# Minibinder mutations against a Leviviricetes coat protein

The starting design was a 68-residue minibinder that laid two helices and a connecting loop against a coat protein from Leviviricetes.

Target sequence: MSIPNPLVITVNSVAKNLPRINMDNYGSEYYFADTTESWRVKIRHSQESPGKDGVALDRHNVELTHVVYATGSAAAITTQVYTVLRDNPQFSTAVQLGYLQAALDTLVDATFAGYLFGWQS

Starting binder sequence: SEQREAAAREVMEIIEEMFKDFEKNPEDYDETGKAYTIESMEILLNGFGSYLSEEDYNLVLEMIEAIQ

Co-folded model of the target and the binder:
């Protein structure tokens, strides 16, 4: 199985269909644009060298980039979200999803996100 | 408009990348994948085509035809 083409992301209840623009054994890029904005998702995979315990962690990076193009008096706006999962391949998929779920559920909670945007810690 | 012109130049590079990905990996493109790739190229061509040379515009049309 592979990552879908197009990759669909939903932003504020609007589906964005991002066709693939390149791929190799270690990642891919997906891209959509019109005259007002562009969306890019970049996916990369790598494996870290084994530590003293003999375990090599896998890294999975997903980067979403959104650009709203400049207009007459408004400058361009670029926004990015990075997610990096450093993953122990000795754990089951269910355990790995649990880690990802815990982090992302916290971040997308509206109250918690509001604290982050307000620079609270 | 300078941002728009820079975006239009990037558009041709992106369309070329999409086509190269199709050529290198045709087995990854079922009818749905082809349709969305073509639609994306058409949206870009309709939105930015006036900033492309006639040669590049026609090249994009040839790429779209070749994917179908």
């Amino acid at each position: 199985m592979s990552i879908p083409n197009p990759l669909v992301i939903t932003v504020n209840s609007v589906a964005k269909n991002l066709p693939r623009i390149n791929m190799d054994n270690y990642g891919s890029e997906y891209y959509f644009a019109d005259t007002t904005e562009s969306w890019r998702v970049k996916i990369r995979h790598s494996q870290e060298s084994p530590g003293k315990d003999g375990v090599a962690l896998d890294r999975h990076n997903v980067e979403l980039t959104h650009v709203v193009y400049a207009t007459g008096s408004a400058a361009a706006i670029t926004t990015q979200v990075y997610t990096v999962l450093r993953d122990n391949p000795q754990f089951s998929t269910a355990v790995q999803l649990g880690y990802l779920q815990a982090a992302l559920d916290t971040l997308v909670d509206a109250t918690f996100a509001g604290y982050l945007f307000g620079w609270q810690s | 408009s300078e941002q728009r012109e820079a975006a239009a130049r990037e558009v041709m590079e992106i369309i070329e990348e999409m086509f190269k990905d199709f050529e290198k990996n045709p087995e990854d493109y079922d009818e749905t994948g082809k349709a969305y790739t073509i639609e994306s190229m058409e949206i870009l061509l309709n939105g930015f085509g006036s900033y492309l040379s006639e040669e590049d515009y026609n090249l994009v049309l040839e790429m779209i035809e070749a994917i179908q």

All structures and binding outcomes here came from computation, not experiment.

In helix 1, binder I14, E17, M18 and D21 gathered around target I21, and E10 paired with target R40. Binder D21 and D28 formed salt bridges with target R20. Helix 2 ran from Y36, beside target P6 and N17, to I43, L44 and F48, along target F32 to T35.

Each step mutated the parent sequence, meaning the best design up to that point.

## I43→M

I43→M ranked worse and was dropped. The helix 2 isoleucine had rested against target F32 and D34, but the methionine variant could not be placed reliably. A compact, branched side chain may suit this site better than a flexible one.

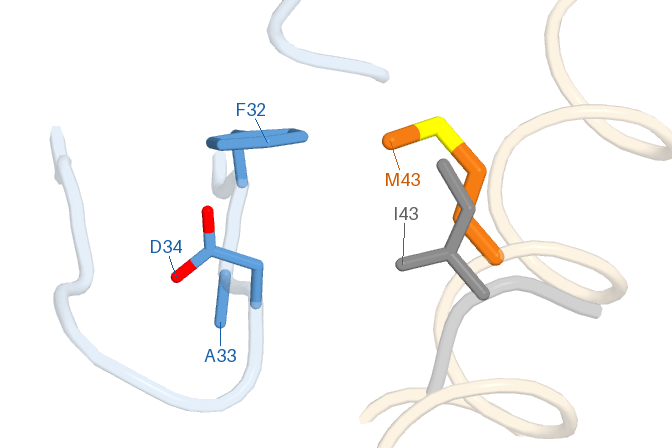
Binder I43→M near target F32, A33 and D34, with the old side chain gray, the new one orange and target residues blue. Throughout, dashed lines are the polar contacts of just the one model drawn; the text follows the consensus of the predictions, so the two can differ.

## V11→H

V11→H was predicted to improve binding greatly and entered the parent sequence. Valine had made no consistent contact from helix 1, whereas histidine reached target A33. Binder E17 also gained a hydrogen bond to target N22, while binder S40 left target P19. The larger ring probably filled space that valine could not.

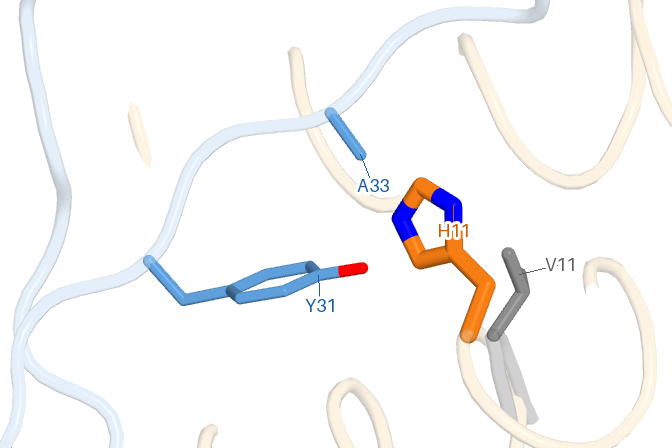
Binder V11→H beside target Y31 and A33.

## F48→M

F48→M was predicted to bind far more weakly and was discarded. Phenylalanine in helix 2 had lain against target D34 and T35, and methionine held neither. The H11 contact and E17 hydrogen bond gained in the previous step also vanished, suggesting that the rigid aromatic ring helped seat the whole binder.

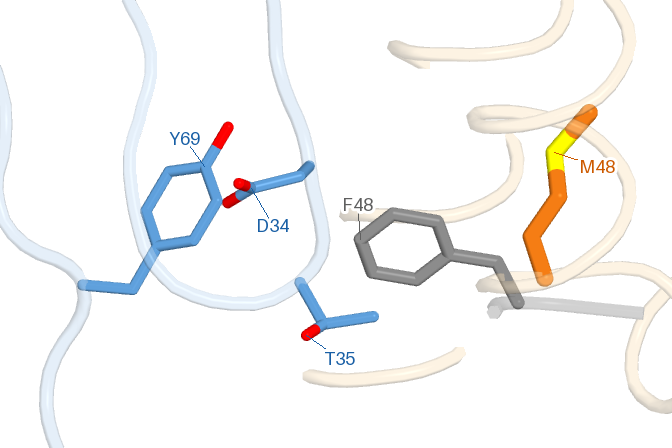
Binder F48→M with target D34, T35 and Y69.

## E10→Q

E10→Q left the ranking about level, so the parent sequence stood. Neutral glutamine gave up the salt bridge from helix 1 to target R40 and only grazed target Y31. That charge pair apparently contributed little.

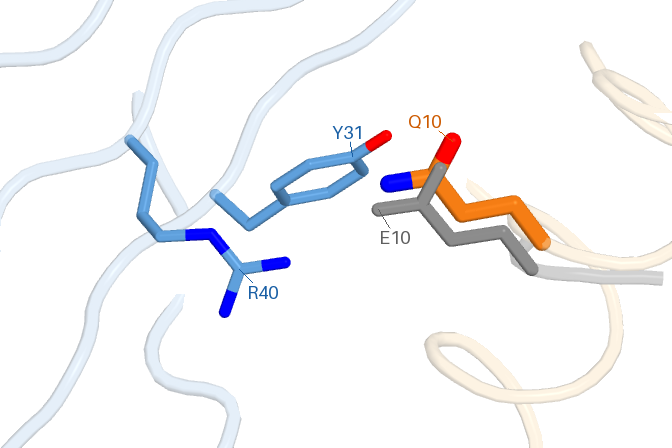
Binder E10→Q near target Y31 and R40.

## G33→A

The predicted effect of G33→A was positive, and the mutation was kept. Glycine in helix 2 had only brushed target N5 and P6. Alanine settled against N5, although binder M18 lost touch with target I21. The methyl group plausibly filled a small gap, and alanine also favors helices more than glycine does.

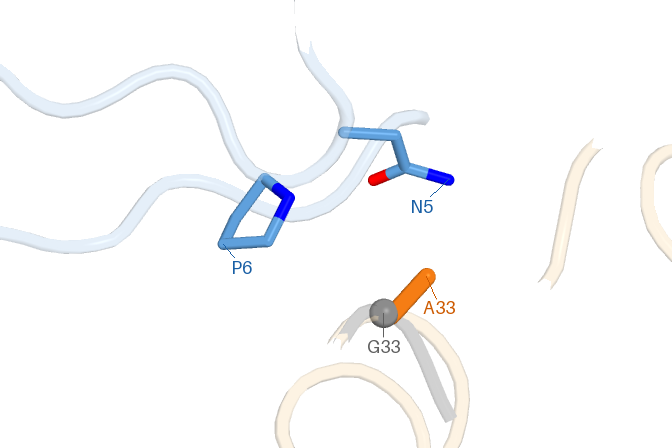
Binder G33→A beside target N5 and P6.

## A33→T

Binder A33→T ranked worse, and alanine stayed. Threonine preserved the contact with target N5 and added a hydrogen bond to its backbone. That bond may have been outweighed by the bulk of a branched side chain, which also fits helices less comfortably.

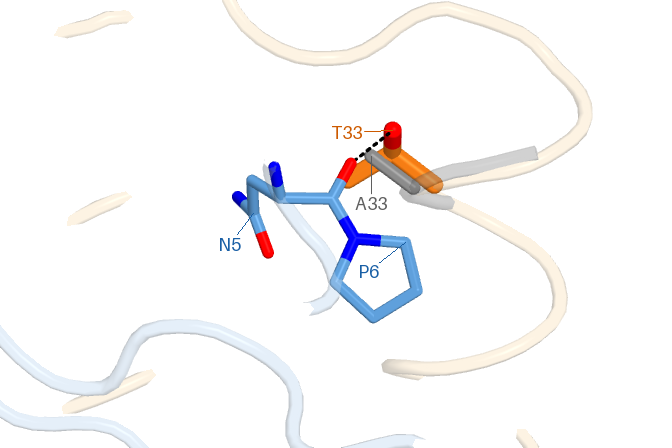
Binder A33→T next to target N5 and P6.

## A33→E

Binder A33→E was predicted to impair binding and was set aside. Glutamate still met target N5, while binder M18 regained target I21 and binder F48 reached target Y69. These added contacts did not explain the decline, but a longer, charged side chain may have been awkward so near the target loop.

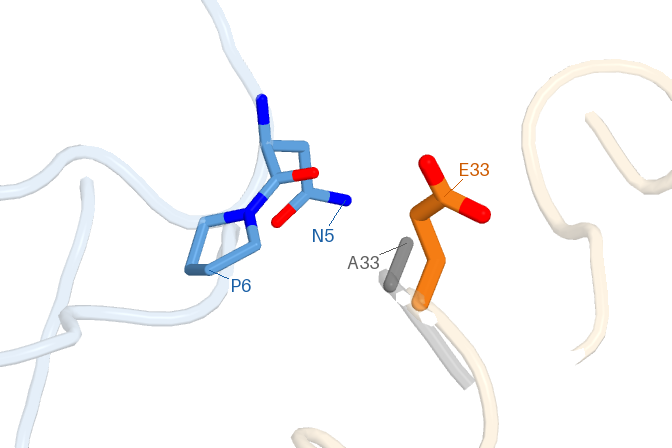
Binder A33→E alongside target N5 and P6.

## A7→L

A7→L was predicted to bind more tightly and became the parent sequence. Like alanine, leucine contacted target Y69 from helix 1, but offered the ring more nonpolar surface. Binder H11 now lay against Y69 too, and hydrogen-bonded to target Y31 and Y69.

The E10 salt bridge disappeared, as did contacts from binder M18 to target P19 and from binder F48 to target D34. A better fit around the tyrosines seemingly outweighed these losses.

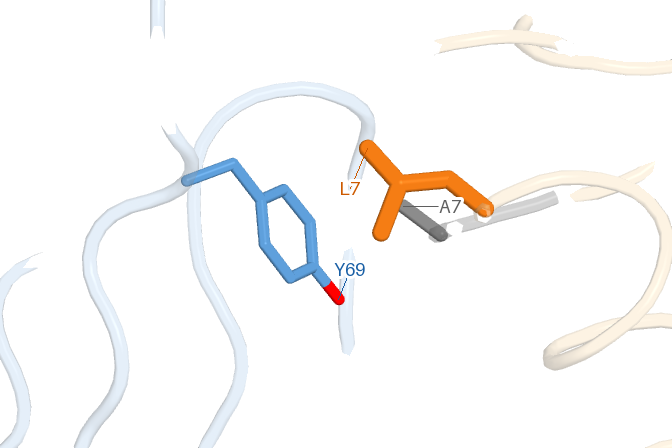
Binder A7→L with target Y69.

## Q3→E

Q3→E made no clear difference to predicted binding and was not retained. Glutamine, early in helix 1, had skimmed target A70 and G72, and glutamate found no lasting partner. The position appeared peripheral.

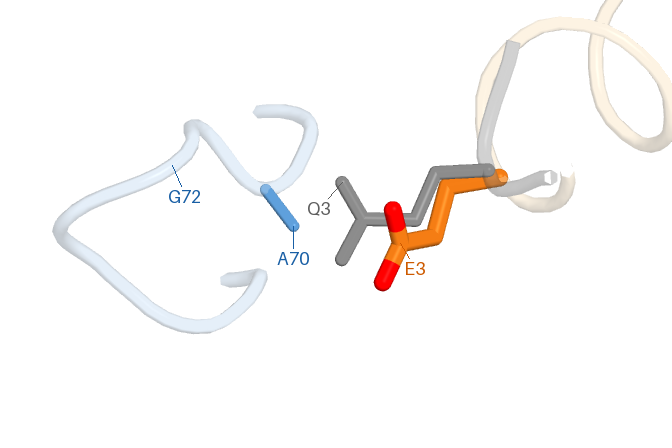
Binder Q3→E near target A70 and G72.

## R4→M

R4→M ranked about even with the parent sequence, which was kept. Methionine lost the hydrogen bond from helix 1 to the backbone of target T35, and binder H11 loosened its hold on the tyrosines. New contacts may have compensated: binder Q3 bonded to the backbone of target A70, and binder M18 and F48 recovered target P19 and D34, respectively.

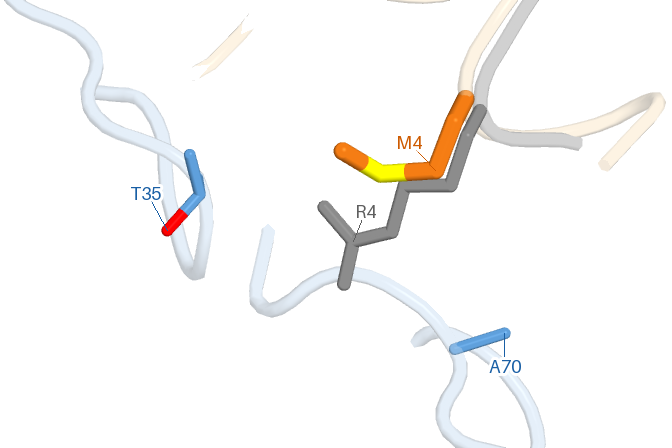
Binder R4→M with target T35 and A70.

## M18→F

The predicted effect of M18→F was neutral, so methionine remained. It had touched target I21 from helix 1, while phenylalanine spread across P19, R20 and I21. The site evidently had room for a ring, but wider coverage brought no advantage.

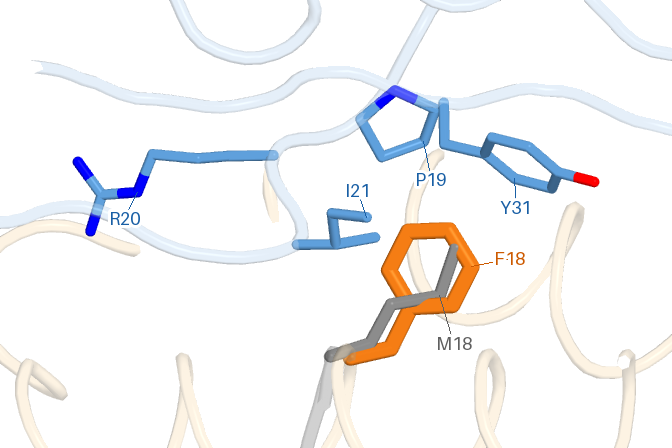
Binder M18→F among target P19, R20, I21 and Y31.

## Y29→D

Y29→D ranked worse and was not adopted. The loop tyrosine had only lightly touched target N5 and R20, and aspartate formed no stable contact, even with that arginine nearby. Such faint contacts hardly explained the result; tyrosine may have supported the binder's own loop.

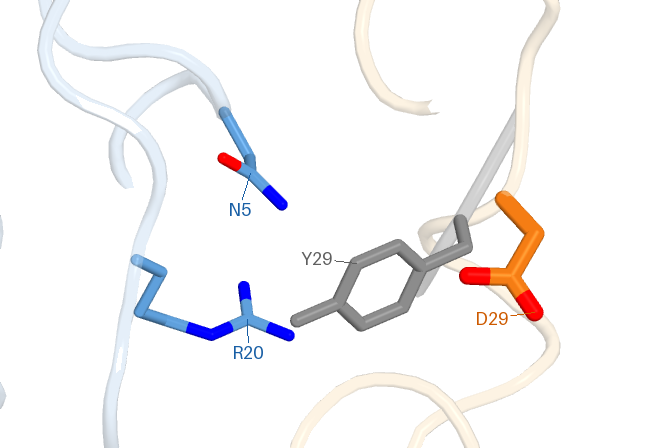
Binder Y29→D near target N5 and R20.

## D21→H

For D21→H the predicted effect was negative, and aspartate was retained. Histidine in helix 1 touched target R20 through M23 but gave up the salt bridge to R20. Binder D28 lost its bridge to R20 as well, and binder L44 left target A33. Charge pairing at this arginine seemed to matter more than broader contact.

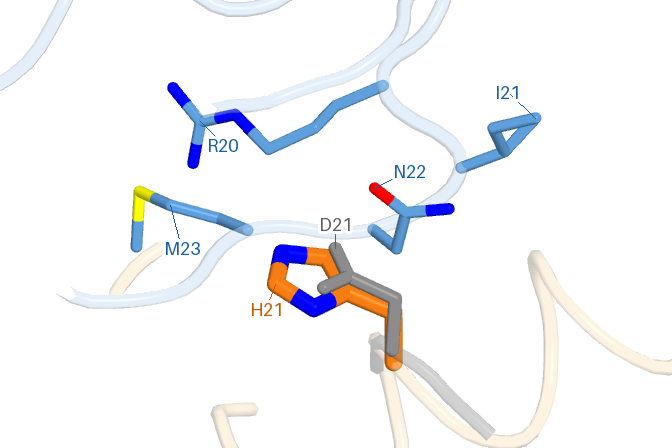
Binder D21→H along target R20, I21, N22 and M23.

## Y36→Q

Y36→Q was predicted to weaken binding and was rejected. Glutamine in helix 2 reached the same target residues, P6 and N17, but lacked the flat aromatic face that often suits proline. Binder H11 also stopped resting on target Y31, and binder L44 on target A33, hinting at a shift in seating.

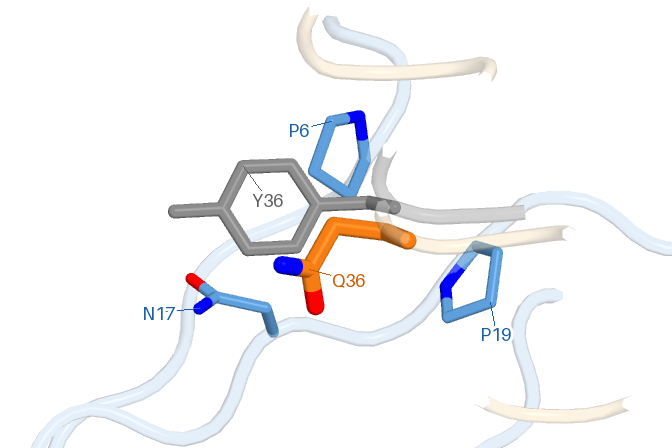
Binder Y36→Q with target P6, N17 and P19.

## E17→M

E17→M left predicted binding essentially unchanged and was not carried forward. Methionine kept the helix 1 contact with target I21. It removed both the hydrogen bond to target N22 and a negative charge near target E29, changes that may have offset each other.

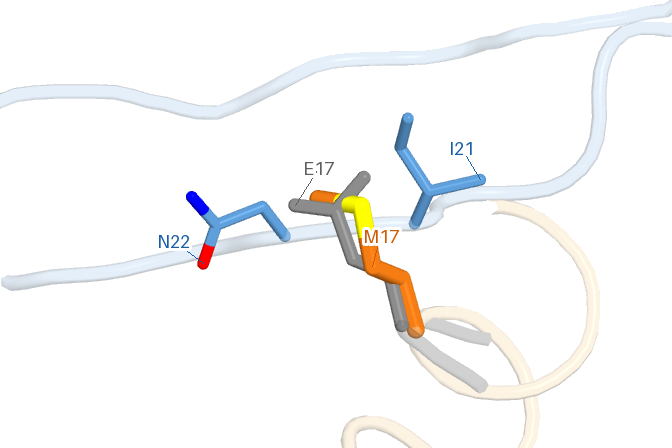
Binder E17→M beside target I21 and N22.

## A33→R

Binder A33→R ranked far worse and was dropped. Alanine had fitted against target N5, but the arginine variant gave no dependable binding arrangement. Together with threonine and glutamate, this suggested room for little more than a methyl group.

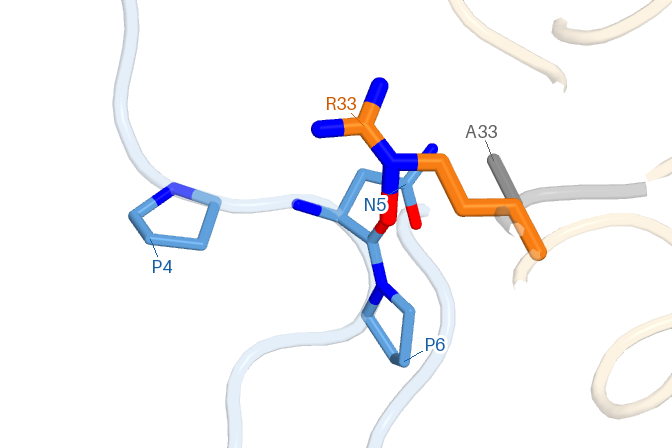
Binder A33→R near target P4, N5 and P6.

## E17→R

E17→R ranked on a par with the parent sequence, so glutamate stayed. Arginine kept the contact with target I21 and formed a salt bridge with target E29, but lost the N22 hydrogen bond and put positive charge near target R40. With acidic target E29 and basic R40 both in reach, neither charge was clearly favored.

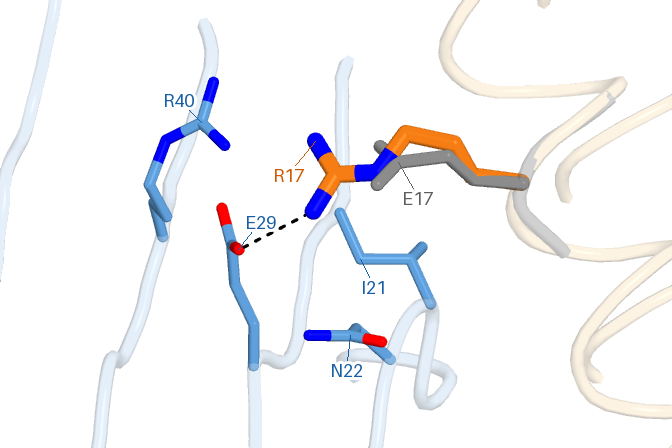
Binder E17→R with target I21, N22, E29 and R40.

## The resulting design

The best design carried A7→L + V11→H + G33→A. It ranked far better than the start, and its interface was predicted with confidence.

Final binder sequence: SEQREALAREHMEIIEEMFKDFEKNPEDYDETAKAYTIESMEILLNGFGSYLSEEDYNLVLEMIEAIQ

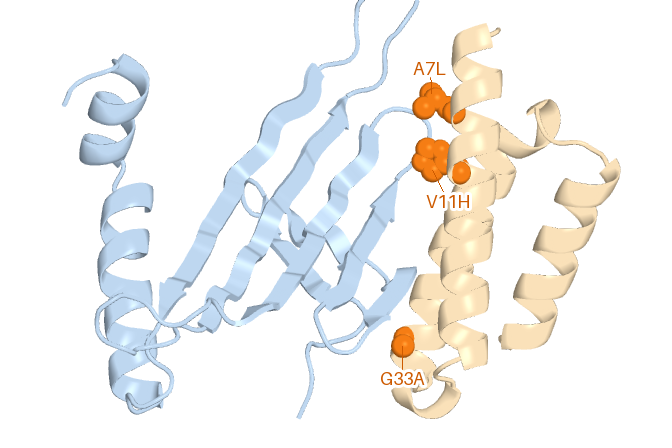
The final complex, with the target pale blue, the binder pale orange and side chains that differ from the start as orange spheres.

## What this target wants from a binder

The predictions favored filling the patch formed by target Y31, A33 and Y69, using a nonpolar leucine at binder position 7 and a hydrogen-bonding histidine ring at 11. In helix 2, they preferred alanine at 33 against target N5, aromatic Y36 by target P6, branched I43 by target F32 and aromatic F48 by target T35. At target R20 they favored an acidic side chain at binder 21, accompanied by D28. Binder I14, D28 and L44 held contacts in the final model but were never mutated.

The changes to avoid, by these predictions, were side chains larger than alanine at binder 33, methionine at 43 or 48, glutamine at 36, histidine at 21 and aspartate at 29. Binder positions 3, 4, 10, 17 and 18 tolerated the substitutions tried. An extra hydrogen bond, salt bridge or contact did not by itself ensure better predicted binding.